Our target was a RidA family protein from the Terrabacteria group. The site was a helical surface where charged and hydrophobic side chains mingled, together with the neighbouring loops, and the binder was a nanobody.

The target sequence: MKECIGQKPRVPYSAAVKAGGFIFVSGQLPTDANGAVQGGIREQTALCLDKVKAILEEAGSSMDKVVKTTVYITDKADFAAMNEVYVQYFPENRPSRACVVAGLVIDAKIEIEAVALQ

The starting nanobody: QVQLQESGGGLVQPGGSLRLSCTASESILRFTIMGWYRQISGKERELVARIFIRVNLPDYSDSVKGRFTITRDNTKNTVYLQMNSLKRGDTAVYYCNAEKLPSADLYAIWGQGTQVTVSS

In silico complex, binder last:
């Protein structure tokens, strides 16, 4: 059974999808409530992960149930600073992770997607 | 309903200082971001300074970096904006802002604004 969370008419995707005992969280971009991207890699990482956390909580799950993250950064020089923030969200029993350098569809330094248990 | 109350605005000469305060009606630890925007007459509202609450990281616009400092006092549910070396171009209505994630979307909360006027 597939359950979509956070569907909006202006975007062609759900914030998350529940299926098969898992929750698949769409890639979160570090846009604030005004749609702006501001700050450096540390601020942008924090905002992406706060959004993942909020989506999981809406879905009845939590950050400690995350089993997989994928982190896209635009500059490999940001890796260490990103990790300094990231570890604060996953202090124990950390999920598996891919972290890669890629271009993003907006002018941001980072995008993060996650998979969690229900 | 979450409410934000600003204070500390006023009239100051160029080169002077002011400190703005913004007190929330609930614990600021429940917010994702808290900070200050300003609206210069005839312009759109712009970011001045903000703090990412969970990681305690301040973020400043280029126009105020080095002159303004954002701080917080969690026990008083208050953030402060210390504005030093004020310029005529800093004249604006300053709005406290908080962002909260009660669901999948950020929810913005705004104060009513406080006037800062820099004139000789």
């Amino acid at each position: 059974m597939k359950e979509c969370i956070g569907q909006k008419p202006r975007v062609p995707y759900s914030a998350a999808v529940k299926a098969g005992g898992f929750i698949f969280v769409s890639g979160q971009l570090p846009t604030d409530a005004n749609g702006a991207v501001q700050g450096g890699i540390r601020e942008q990482t924090a905002l992406c992960l706060d959004k993942v956390k909020a989506i999981l909580e809406e879905a009845g799950s939590s950050m400690d149930k995350v089993v997989k993250t994928t982190v896209y950064i635009t500059d490999k020089a940001d890796f260490a600073a990103m990790n300094e923030v990231y570890v604060q969200y996953f202090p124990e029993n950390r999920p598996s992770r891919a972290c890669v350098v890629a271009g993003l569809v907006i002018d941001a330094k980072i995008e993060i997607e996650a998979v969690a248990l229900q | 309903q979450v409410q934000l109350q600003e204070s500390g605005g006023g009239l100051v000469q160029p080169g002077g200082s002011l400190r703005l305060s913004c007190t929330a009606s609930e614990s600021i630890l429940r917010f994702t971001i808290m900070g200050w925007y300003r609206q210069i007459s005839g312009k759109e509202r712009e970011l001045v300074a903000r703090i990412f609450i969970r990681v305690n990281l301040p973020d400043y616009s280029d126009s105020v970096k080095g002159r303004f400092t954002i701080t917080r006092d969690n026990t008083k549910n208050t953030v402060y904006l210390q504005m030093n070396s004020l310029k005529r171009g800093d004249t604006a209505v300053y709005y406290c802002n908080a962002e909260k994630l009660p669901s999948a979307d950020l929810y913005a909360i705004w104060g009513q604004g406080t006037q800062v006027t820099v004139s000789s």

Residues are numbered sequentially along each chain, not by an antibody scheme. Every structure and effect on binding here was a computed best guess, and none was measured. Each variant was built on the running best, and its substitutions were kept only if it fared better.

## Variant 1: F52L/E99R

In the binder's CDR2, Phe52 rested against target Glu43. In CDR3, Glu99 touched target Ala33 and hydrogen-bonded to its backbone, close to the like-charged Asp32. F52L/E99R made predicted binding weaker.

The variant could not be placed reliably on the target. Arginine might have seemed a better neighbour for an aspartate, but it may have sacrificed the backbone hydrogen bond.

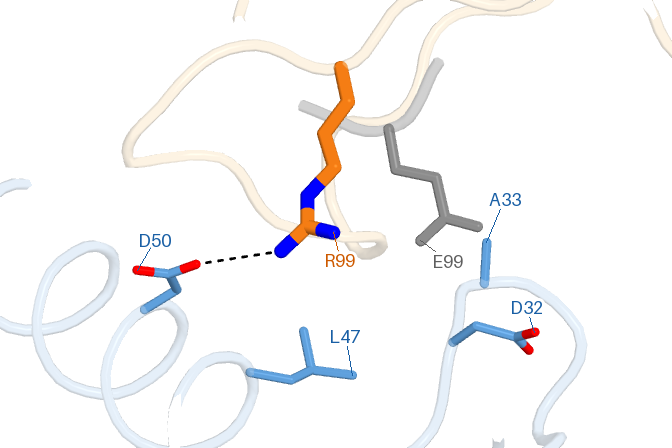
E99R is shown with the old side chain in gray, the new one in orange, and target Asp32, Ala33, Leu47 and Asp50 in blue. Each close-up shows one of several predicted models, with close polar atoms joined by dashes; the text goes by what most predictions agree on, which may be fewer bonds.

## Variant 2: R54K/V55Y/E99F

Binder Arg54 and Val55, in CDR2, both leaned on target Tyr89, and Val55 also met Ala46. Binder Glu99 held the target loop at Ala33. The predicted outcome of R54K/V55Y/E99F was a loss of affinity.

No trustworthy complex emerged. Two new aromatic rings may have crowded the interface, though no single substitution could be blamed.

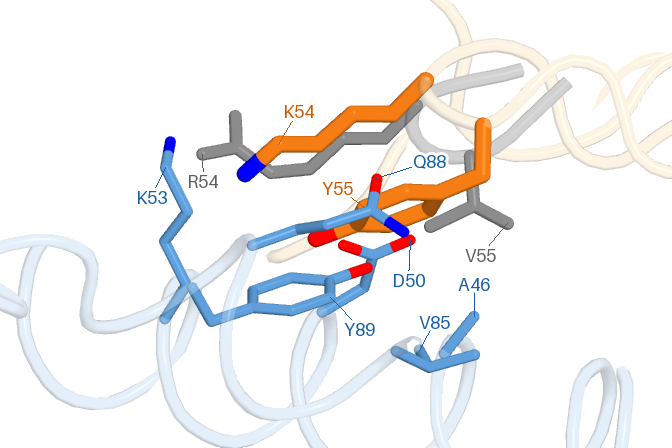
V55Y and R54K are overlaid on the earlier design's pose, near target Ala46, Asp50 and Tyr89.

## Variant 3: F52L/L106D

Binder Phe52 touched target Glu43, while Leu106 in CDR3 nestled among target Asp32, Ala33 and Leu47. According to the model, F52L/L106D probably lowered affinity.

The binding geometry was uncertain. Aspartate would have put a negative charge beside target Asp32 and deprived target Leu47 of a hydrophobic partner, both plausible costs.

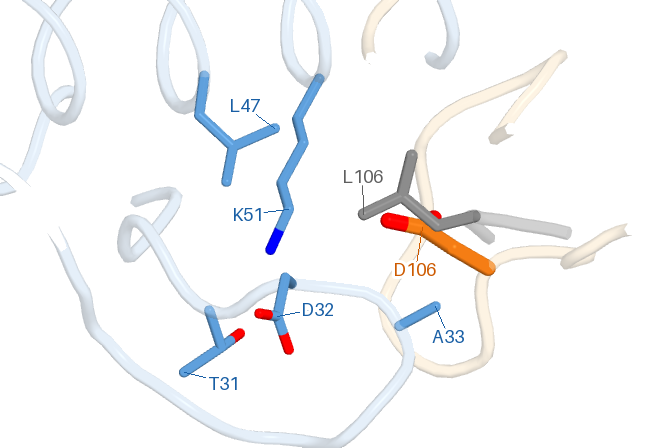
L106D is overlaid on the earlier design's pose, among target Asp32, Ala33, Leu47 and Lys51.

## Variant 4: R54P/E99G

Binder Arg54 lay against target Tyr89, and binder Glu99 bonded to the backbone of target Ala33. The R54P/E99G variant's affinity was estimated to be lower than that of the running best.

Its contacts could not be read with confidence. Proline constrains a backbone and glycine loosens it, so either might have reshaped a loop as well as removing contacts.

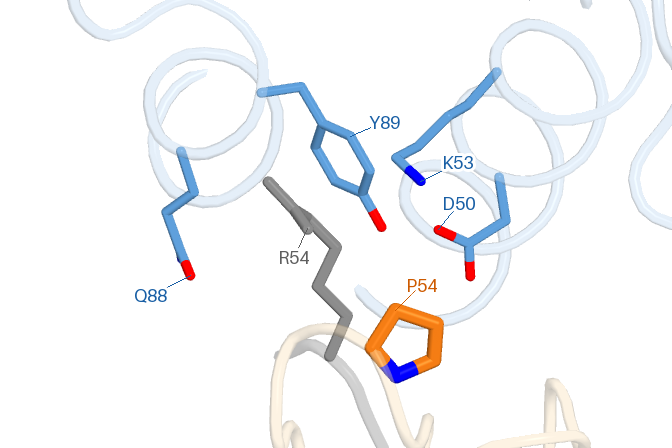
R54P is shown beside target Asp50, Lys53, Gln88 and Tyr89.

## Variant 5: F52W

This substitution enlarged the ring of binder Phe52, which sat on target Glu43. In the prediction, F52W seemed to diminish affinity.

The model settled on no clear arrangement, but the loss belonged to tryptophan alone. Its double ring was perhaps too bulky for the space against the helix.

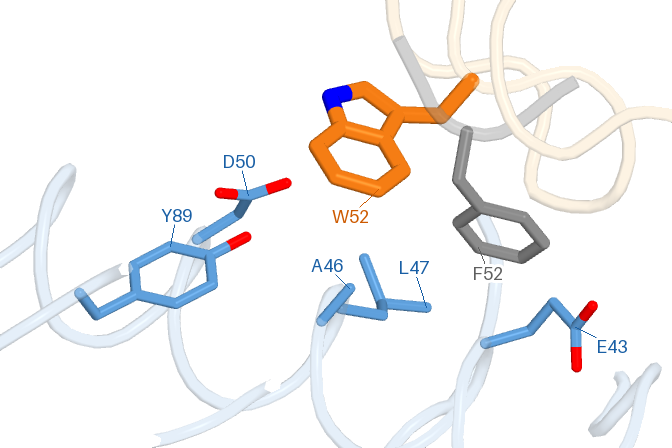
F52W is shown with target Glu43, Ala46, Leu47 and Asp50.

## Variant 6: R50A/E99D

Binder Arg50, in CDR2, formed a salt bridge with target Asp32 and a hydrogen bond to the backbone of Gln38. Binder Glu99 reached target Ala33. R50A/E99D was expected to leave the nanobody less able to bind.

There was no dependable pose to inspect. Alanine cannot form a salt bridge, and the shorter aspartate may have failed to reach the target backbone.

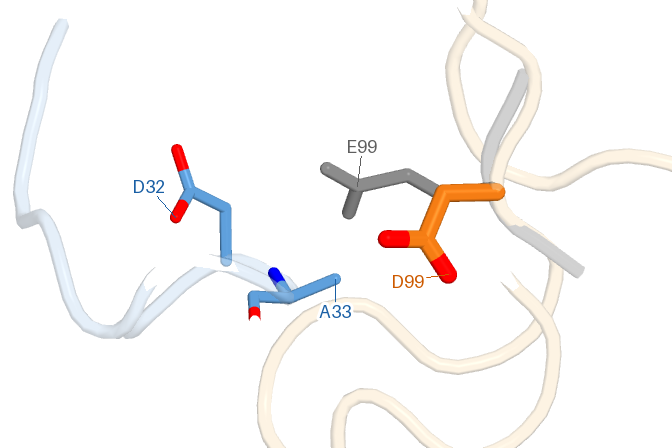
E99D is overlaid on the earlier design's pose, next to target Asp32 and Ala33.

## Variant 7: F52L

Binder Phe52, against target Glu43, became leucine with no accompanying change. F52L made modelled binding stronger, giving a new running best.

Leucine kept that contact, while binder Arg54 gained one with target Asp50 and binder Leu57 with Glu43. Perhaps CDR2 settled more closely onto the helix. This also pointed to E99R and L106D as the damaging substitutions in variants 1 and 3.

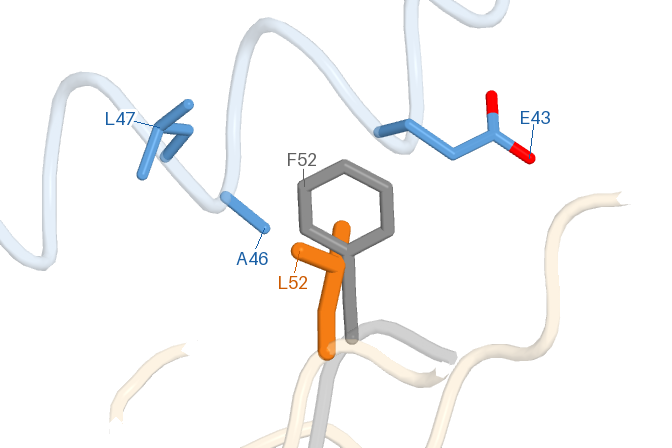
F52L is shown against target Glu43, Ala46 and Leu47.

## Variant 8: L52Y/L101I

Binder Leu52 met target Glu43, and Leu101 in CDR3 lay across target Asp50, Lys51 and Ala54. For L52Y/L101I, the prediction was a gain of affinity, and both were carried forward.

Both new residues kept the same partners. Binder Leu106 now reached target Lys51, and binder Arg50 favored its salt bridge to Asp32 while losing its hydrogen bond to Gln38. These shifts did not reveal which substitution helped.

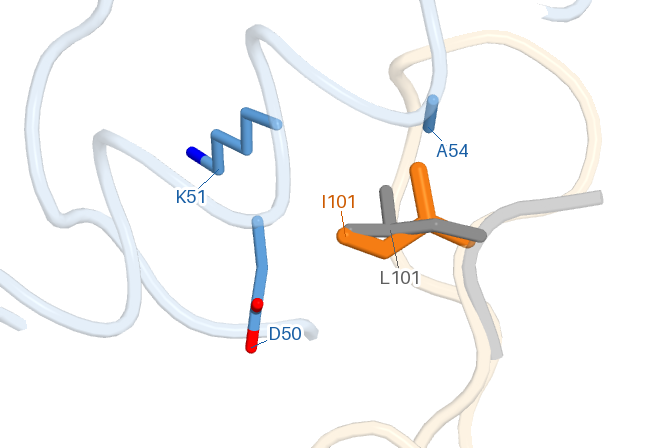
L101I is shown with target Asp50, Lys51 and Ala54.

## Variant 9: Y52F/S103F/Y107D

Binder Tyr52 rested on target Glu43. In CDR3, Ser103 only grazed target Glu58, as Tyr107 did target Ala33. Per the model, Y52F/S103F/Y107D probably lowered affinity sharply.

No convincing pose was found. Added bulk at binder position 103, or a charge replacing the ring at 107, might have disturbed CDR3.

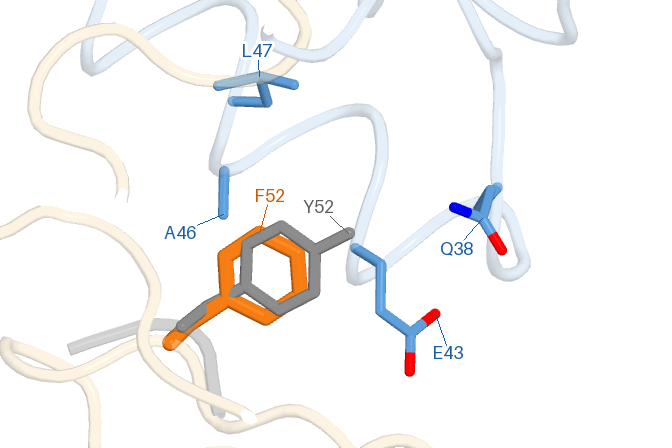
Y52F is overlaid on the earlier design's pose, near target Gln38, Glu43, Ala46 and Leu47.

## Variant 10: R54K/E99G

Binder Arg54 now touched target Tyr89 and the like-charged Lys53, while binder Glu99 still held target Ala33. Estimated affinity for R54K/E99G fell far below that of the running best.

The new contacts remained unresolved. Lysine preserved a charge whereas glycine removed a whole side chain, making E99G the likelier, though unproven, cause.

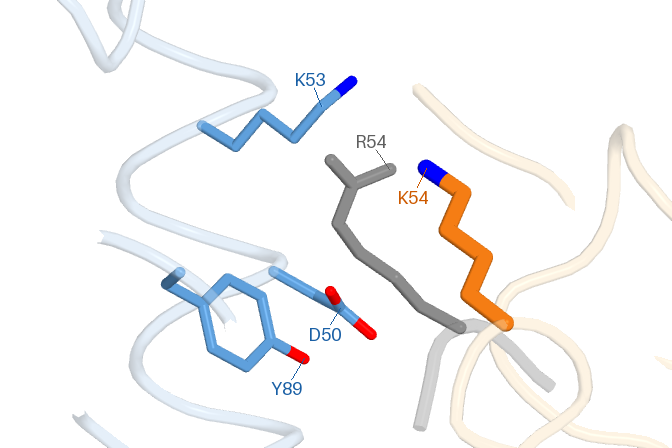
R54K is overlaid on the earlier design's pose, beside target Asp50, Lys53 and Tyr89.

## Variant 11: E99L/S103G/A108G

Within the binder's CDR3, Glu99 hydrogen-bonded to target Ala33, Ala108 brushed that same residue, and Ser103 skimmed target Glu58. E99L/S103G/A108G seemed to diminish computed affinity greatly.

Leu99 still touched target Ala33 but could not form the hydrogen bond, and the glycines made only glancing contact. Hydrogen bonds returned at binder Arg50 and Ala104, yet binder Ile33 lost target Leu47, and the nanobody's framework lost target Gln38. Packing alone apparently could not replace the glutamate, although the glycines may have contributed.

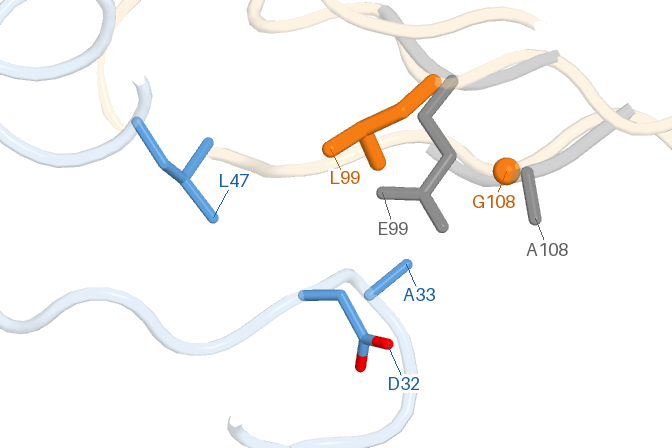
E99L and A108G are shown with target Asp32, Ala33 and Leu47.

## Variant 12: I101H/Y107L

Binder Ile101 covered target Asp50, Lys51 and Ala54, while binder Tyr107 scarcely reached Ala33. I101H/Y107L was predicted to leave the nanobody much less able to bind.

Its placement was unreliable. A polar histidine ring may have suited this helical patch less well than an aliphatic side chain, or the tyrosine may have supported CDR3.

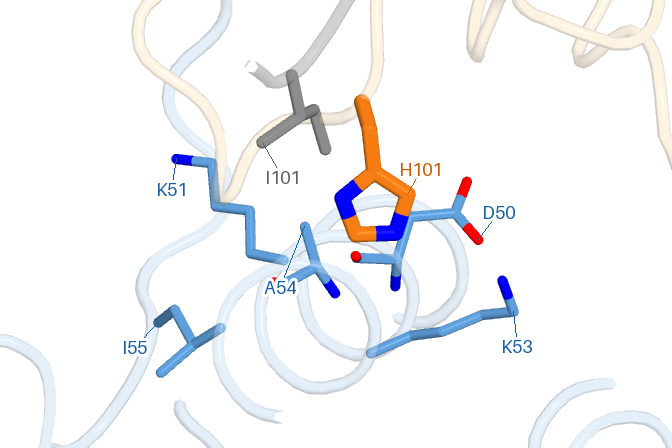
I101H is overlaid on the earlier design's pose, against target Asp50, Lys51 and Ala54.

## Variant 13: I33L/D105N/A108T

Binder Ile33, in CDR1, met target Leu47. In CDR3, Asp105 formed a salt bridge with target Lys8, and Ala108 lightly touched target Ala33. I33L/D105N/A108T made predicted binding much weaker.

These modest-looking changes left no well-defined complex. Neutralizing the aspartate plausibly cost the salt bridge, but altered packing at the other positions could also have mattered.

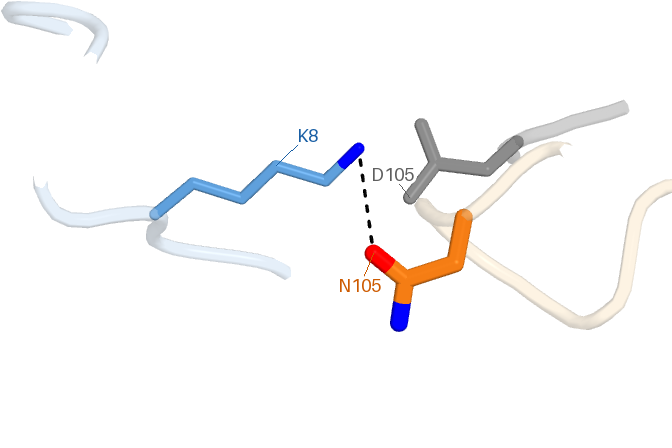
D105N is shown beside target Lys8.

## Variant 14: I33F/R54D

Binder Ile33 sat against target Leu47, and binder Arg54 against target Lys53 and Tyr89. The computed outcome of I33F/R54D was a large loss of affinity.

The model offered no firm geometry. Aspartate might have complemented target Lys53, but target Asp50 was also nearby to repel it. The phenylalanine may also have been too large.

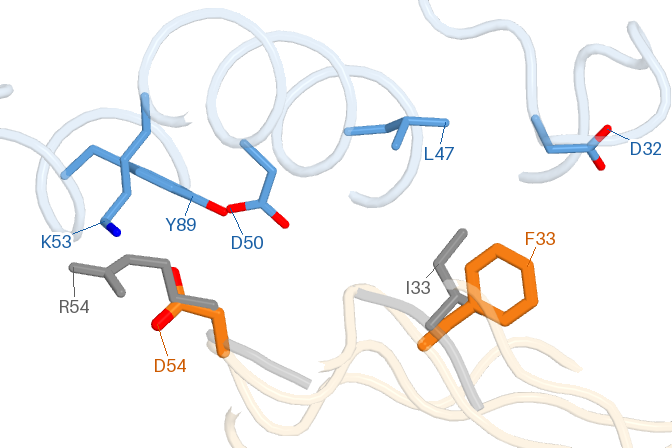
R54D and I33F are overlaid on the earlier design's pose, near target Leu47, Asp50, Lys53 and Tyr89.

## Variant 15: T32N/Y107V

Binder Thr32, in CDR1, leaned on target Asp50, and binder Tyr107 just brushed Ala33. The model suggested that T32N/Y107V probably lowered affinity.

Asn32 added a hydrogen bond to target Asp50, and Val107 stayed peripheral. However, binder Ala104 and Leu106 lost their packing against target Ile55 and Leu47, respectively. The new polar bond apparently did not pay for the lost hydrophobic contact.

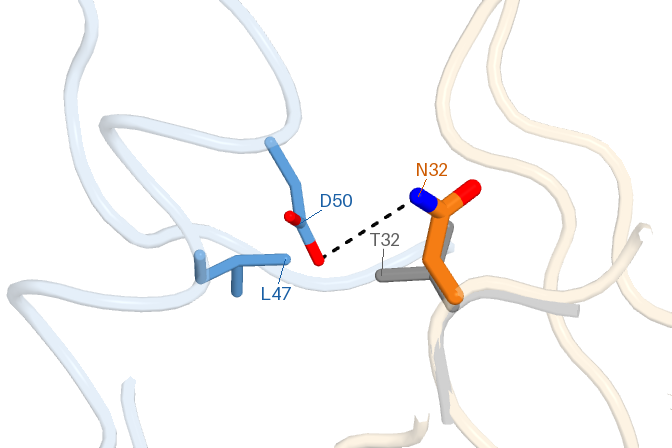
T32N is shown with target Leu47 and Asp50.

## Variant 16: Y52V/R54H/A104R

In CDR2, Tyr52 touched target Glu43, and Arg54 touched target Lys53 and Tyr89. In CDR3, Ala104 met target Ile55. The Y52V/R54H/A104R variant's affinity was estimated to be far lower than that of the running best.

No reliable structure explained why. Shorter side chains may have loosened CDR2, while arginine may not have fitted where alanine had.

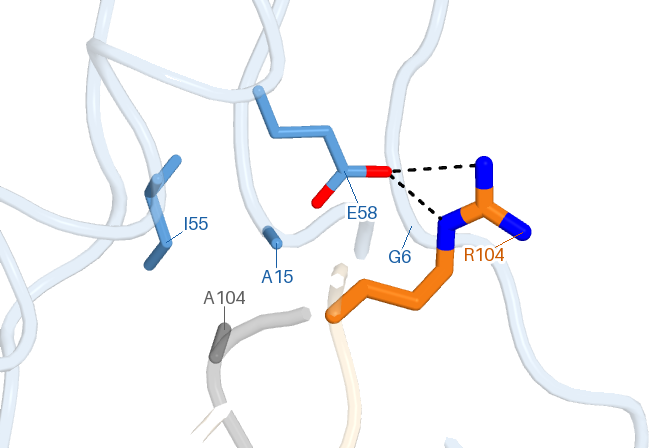
A104R is shown near target Gly6, Ala15, Ile55 and Glu58.

## Variant 17: I101L/S103G/L106F

In CDR3, Ile101 lay on target Asp50, Lys51 and Ala54, and Ser103 grazed target Glu58. Binder Leu106 sat among target Asp32, Ala33, Leu47 and Lys51. I101L/S103G/L106F seemed to enhance predicted affinity and became the running best.

Leu101 and Phe106 kept those partners, and Gly103 skimmed the helix. Binder Ala104 traded its contact with target Ile55 for a backbone hydrogen bond to Glu58. Phenylalanine may have better filled the space between loop and helix, with glycine letting CDR3 adjust, but their effects were not separated.

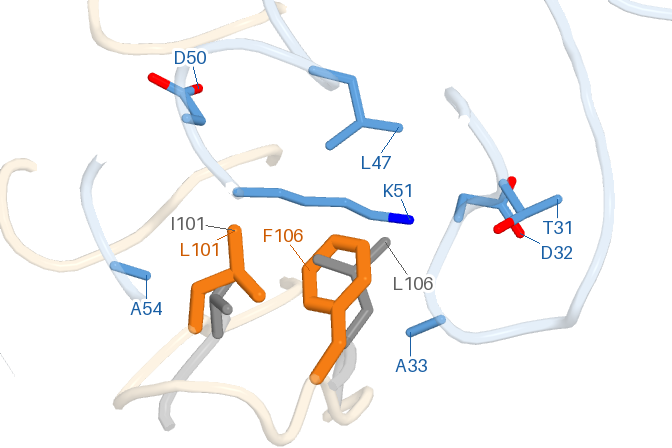
L106F and I101L are shown with target Asp32, Ala33, Leu47, Asp50, Lys51 and Ala54.

## Variant 18: Y52F/P102V

Binder Tyr52 rested on target Glu43, whereas Pro102 in CDR3 had no lasting target contact. Y52F/P102V was expected to leave the nanobody better able to bind, and both substitutions were kept.

Phe52 touched target Ala46 as well as Glu43. Binder Arg50 regained its hydrogen bond to target Gln38, binder Asn97 gained one to target Asn34, and binder Ala108 closed onto target Ala33. Removing the hydroxyl may have improved the fit, or replacing proline may have relaxed CDR3.

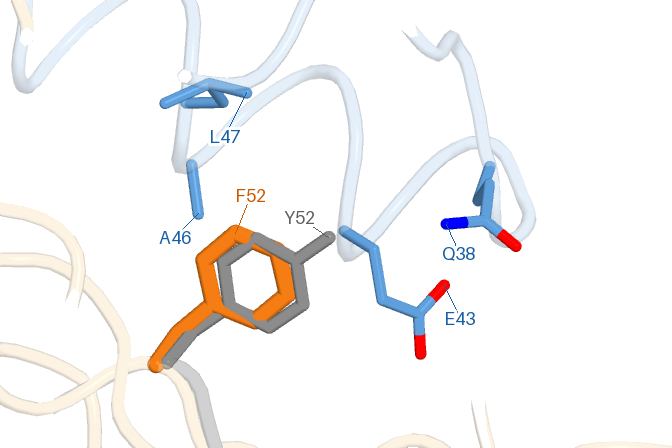
Y52F is shown against target Gln38, Glu43, Ala46 and Leu47.

## Variant 19: E99G/D105G

Binder Glu99 now hydrogen-bonded to both target Ala33 and Asn34, and binder Asp105 paired with target Lys8. E99G/D105G made modelled binding much weaker.

Gly99 hardly reached target Ala33, and Gly105 had no consistent partner. Binder Asn97 lost its bond to target Asn34, although framework Tyr37 gained one to target Asp32. Removing polar anchors from CDR3 was the likely cost.

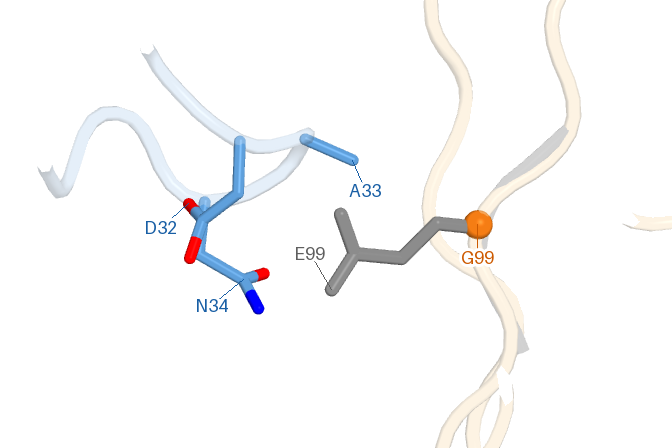
E99G is shown beside target Asp32, Ala33 and Asn34.

## What this target wanted

The best design overall was variant 18: QVQLQESGGGLVQPGGSLRLSCTASESILRFTIMGWYRQISGKERELVARIFIRVNLPDYSDSVKGRFTITRDNTKNTVYLQMNSLKRGDTAVYYCNAEKLVGADFYAIWGQGTQVTVSS

It was predicted to bind far better than the starting nanobody, with a confidently modelled interface. Positions 52 and 101 had returned to their original residues, leaving only P102V/S103G/L106F, all in CDR3.

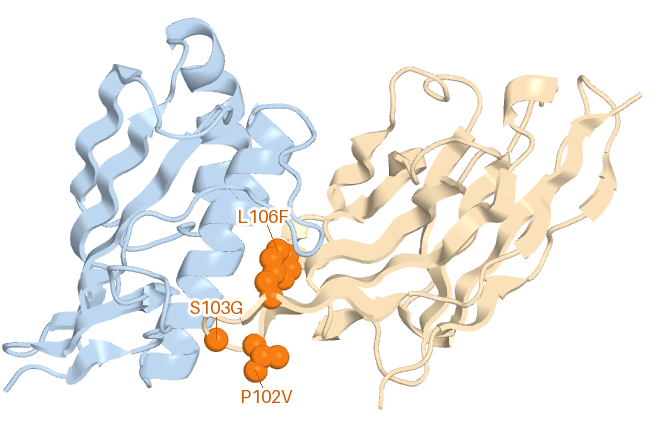
The final complex is shown with the target in pale blue, the binder in pale orange, and side chains that differ from the start as orange spheres.

The predictions favored hydrophobic packing along the target's helical surface. Binder Ile33 covered target Leu47, an aliphatic residue at binder position 101 covered target Asp50, Lys51 and Ala54, and a large hydrophobic residue at 106 bridged helix and loop. Binder Val55 met target Tyr89, and binder Leu57 met Arg42 and Glu43. At binder position 52, leucine, tyrosine and phenylalanine each appeared in an improved design, so the preference probably depended on the surrounding sequence.

Around that packing, the predictions favored keeping the binder's charged anchors: Arg50 for target Asp32 and Gln38, Arg54 for target Asp50, Glu99 for target Ala33 and Asn34, and Asp105 for target Lys8. Glu99 sat near a like charge, yet every variant that replaced it fared worse, albeit always alongside other substitutions.

The predictions argued most directly against tryptophan at binder position 52, arginine at 99 and aspartate at 106. More tentatively, they discouraged replacing Tyr107, stripping away the charged anchors, or trading hydrophobic contact for an extra hydrogen bond.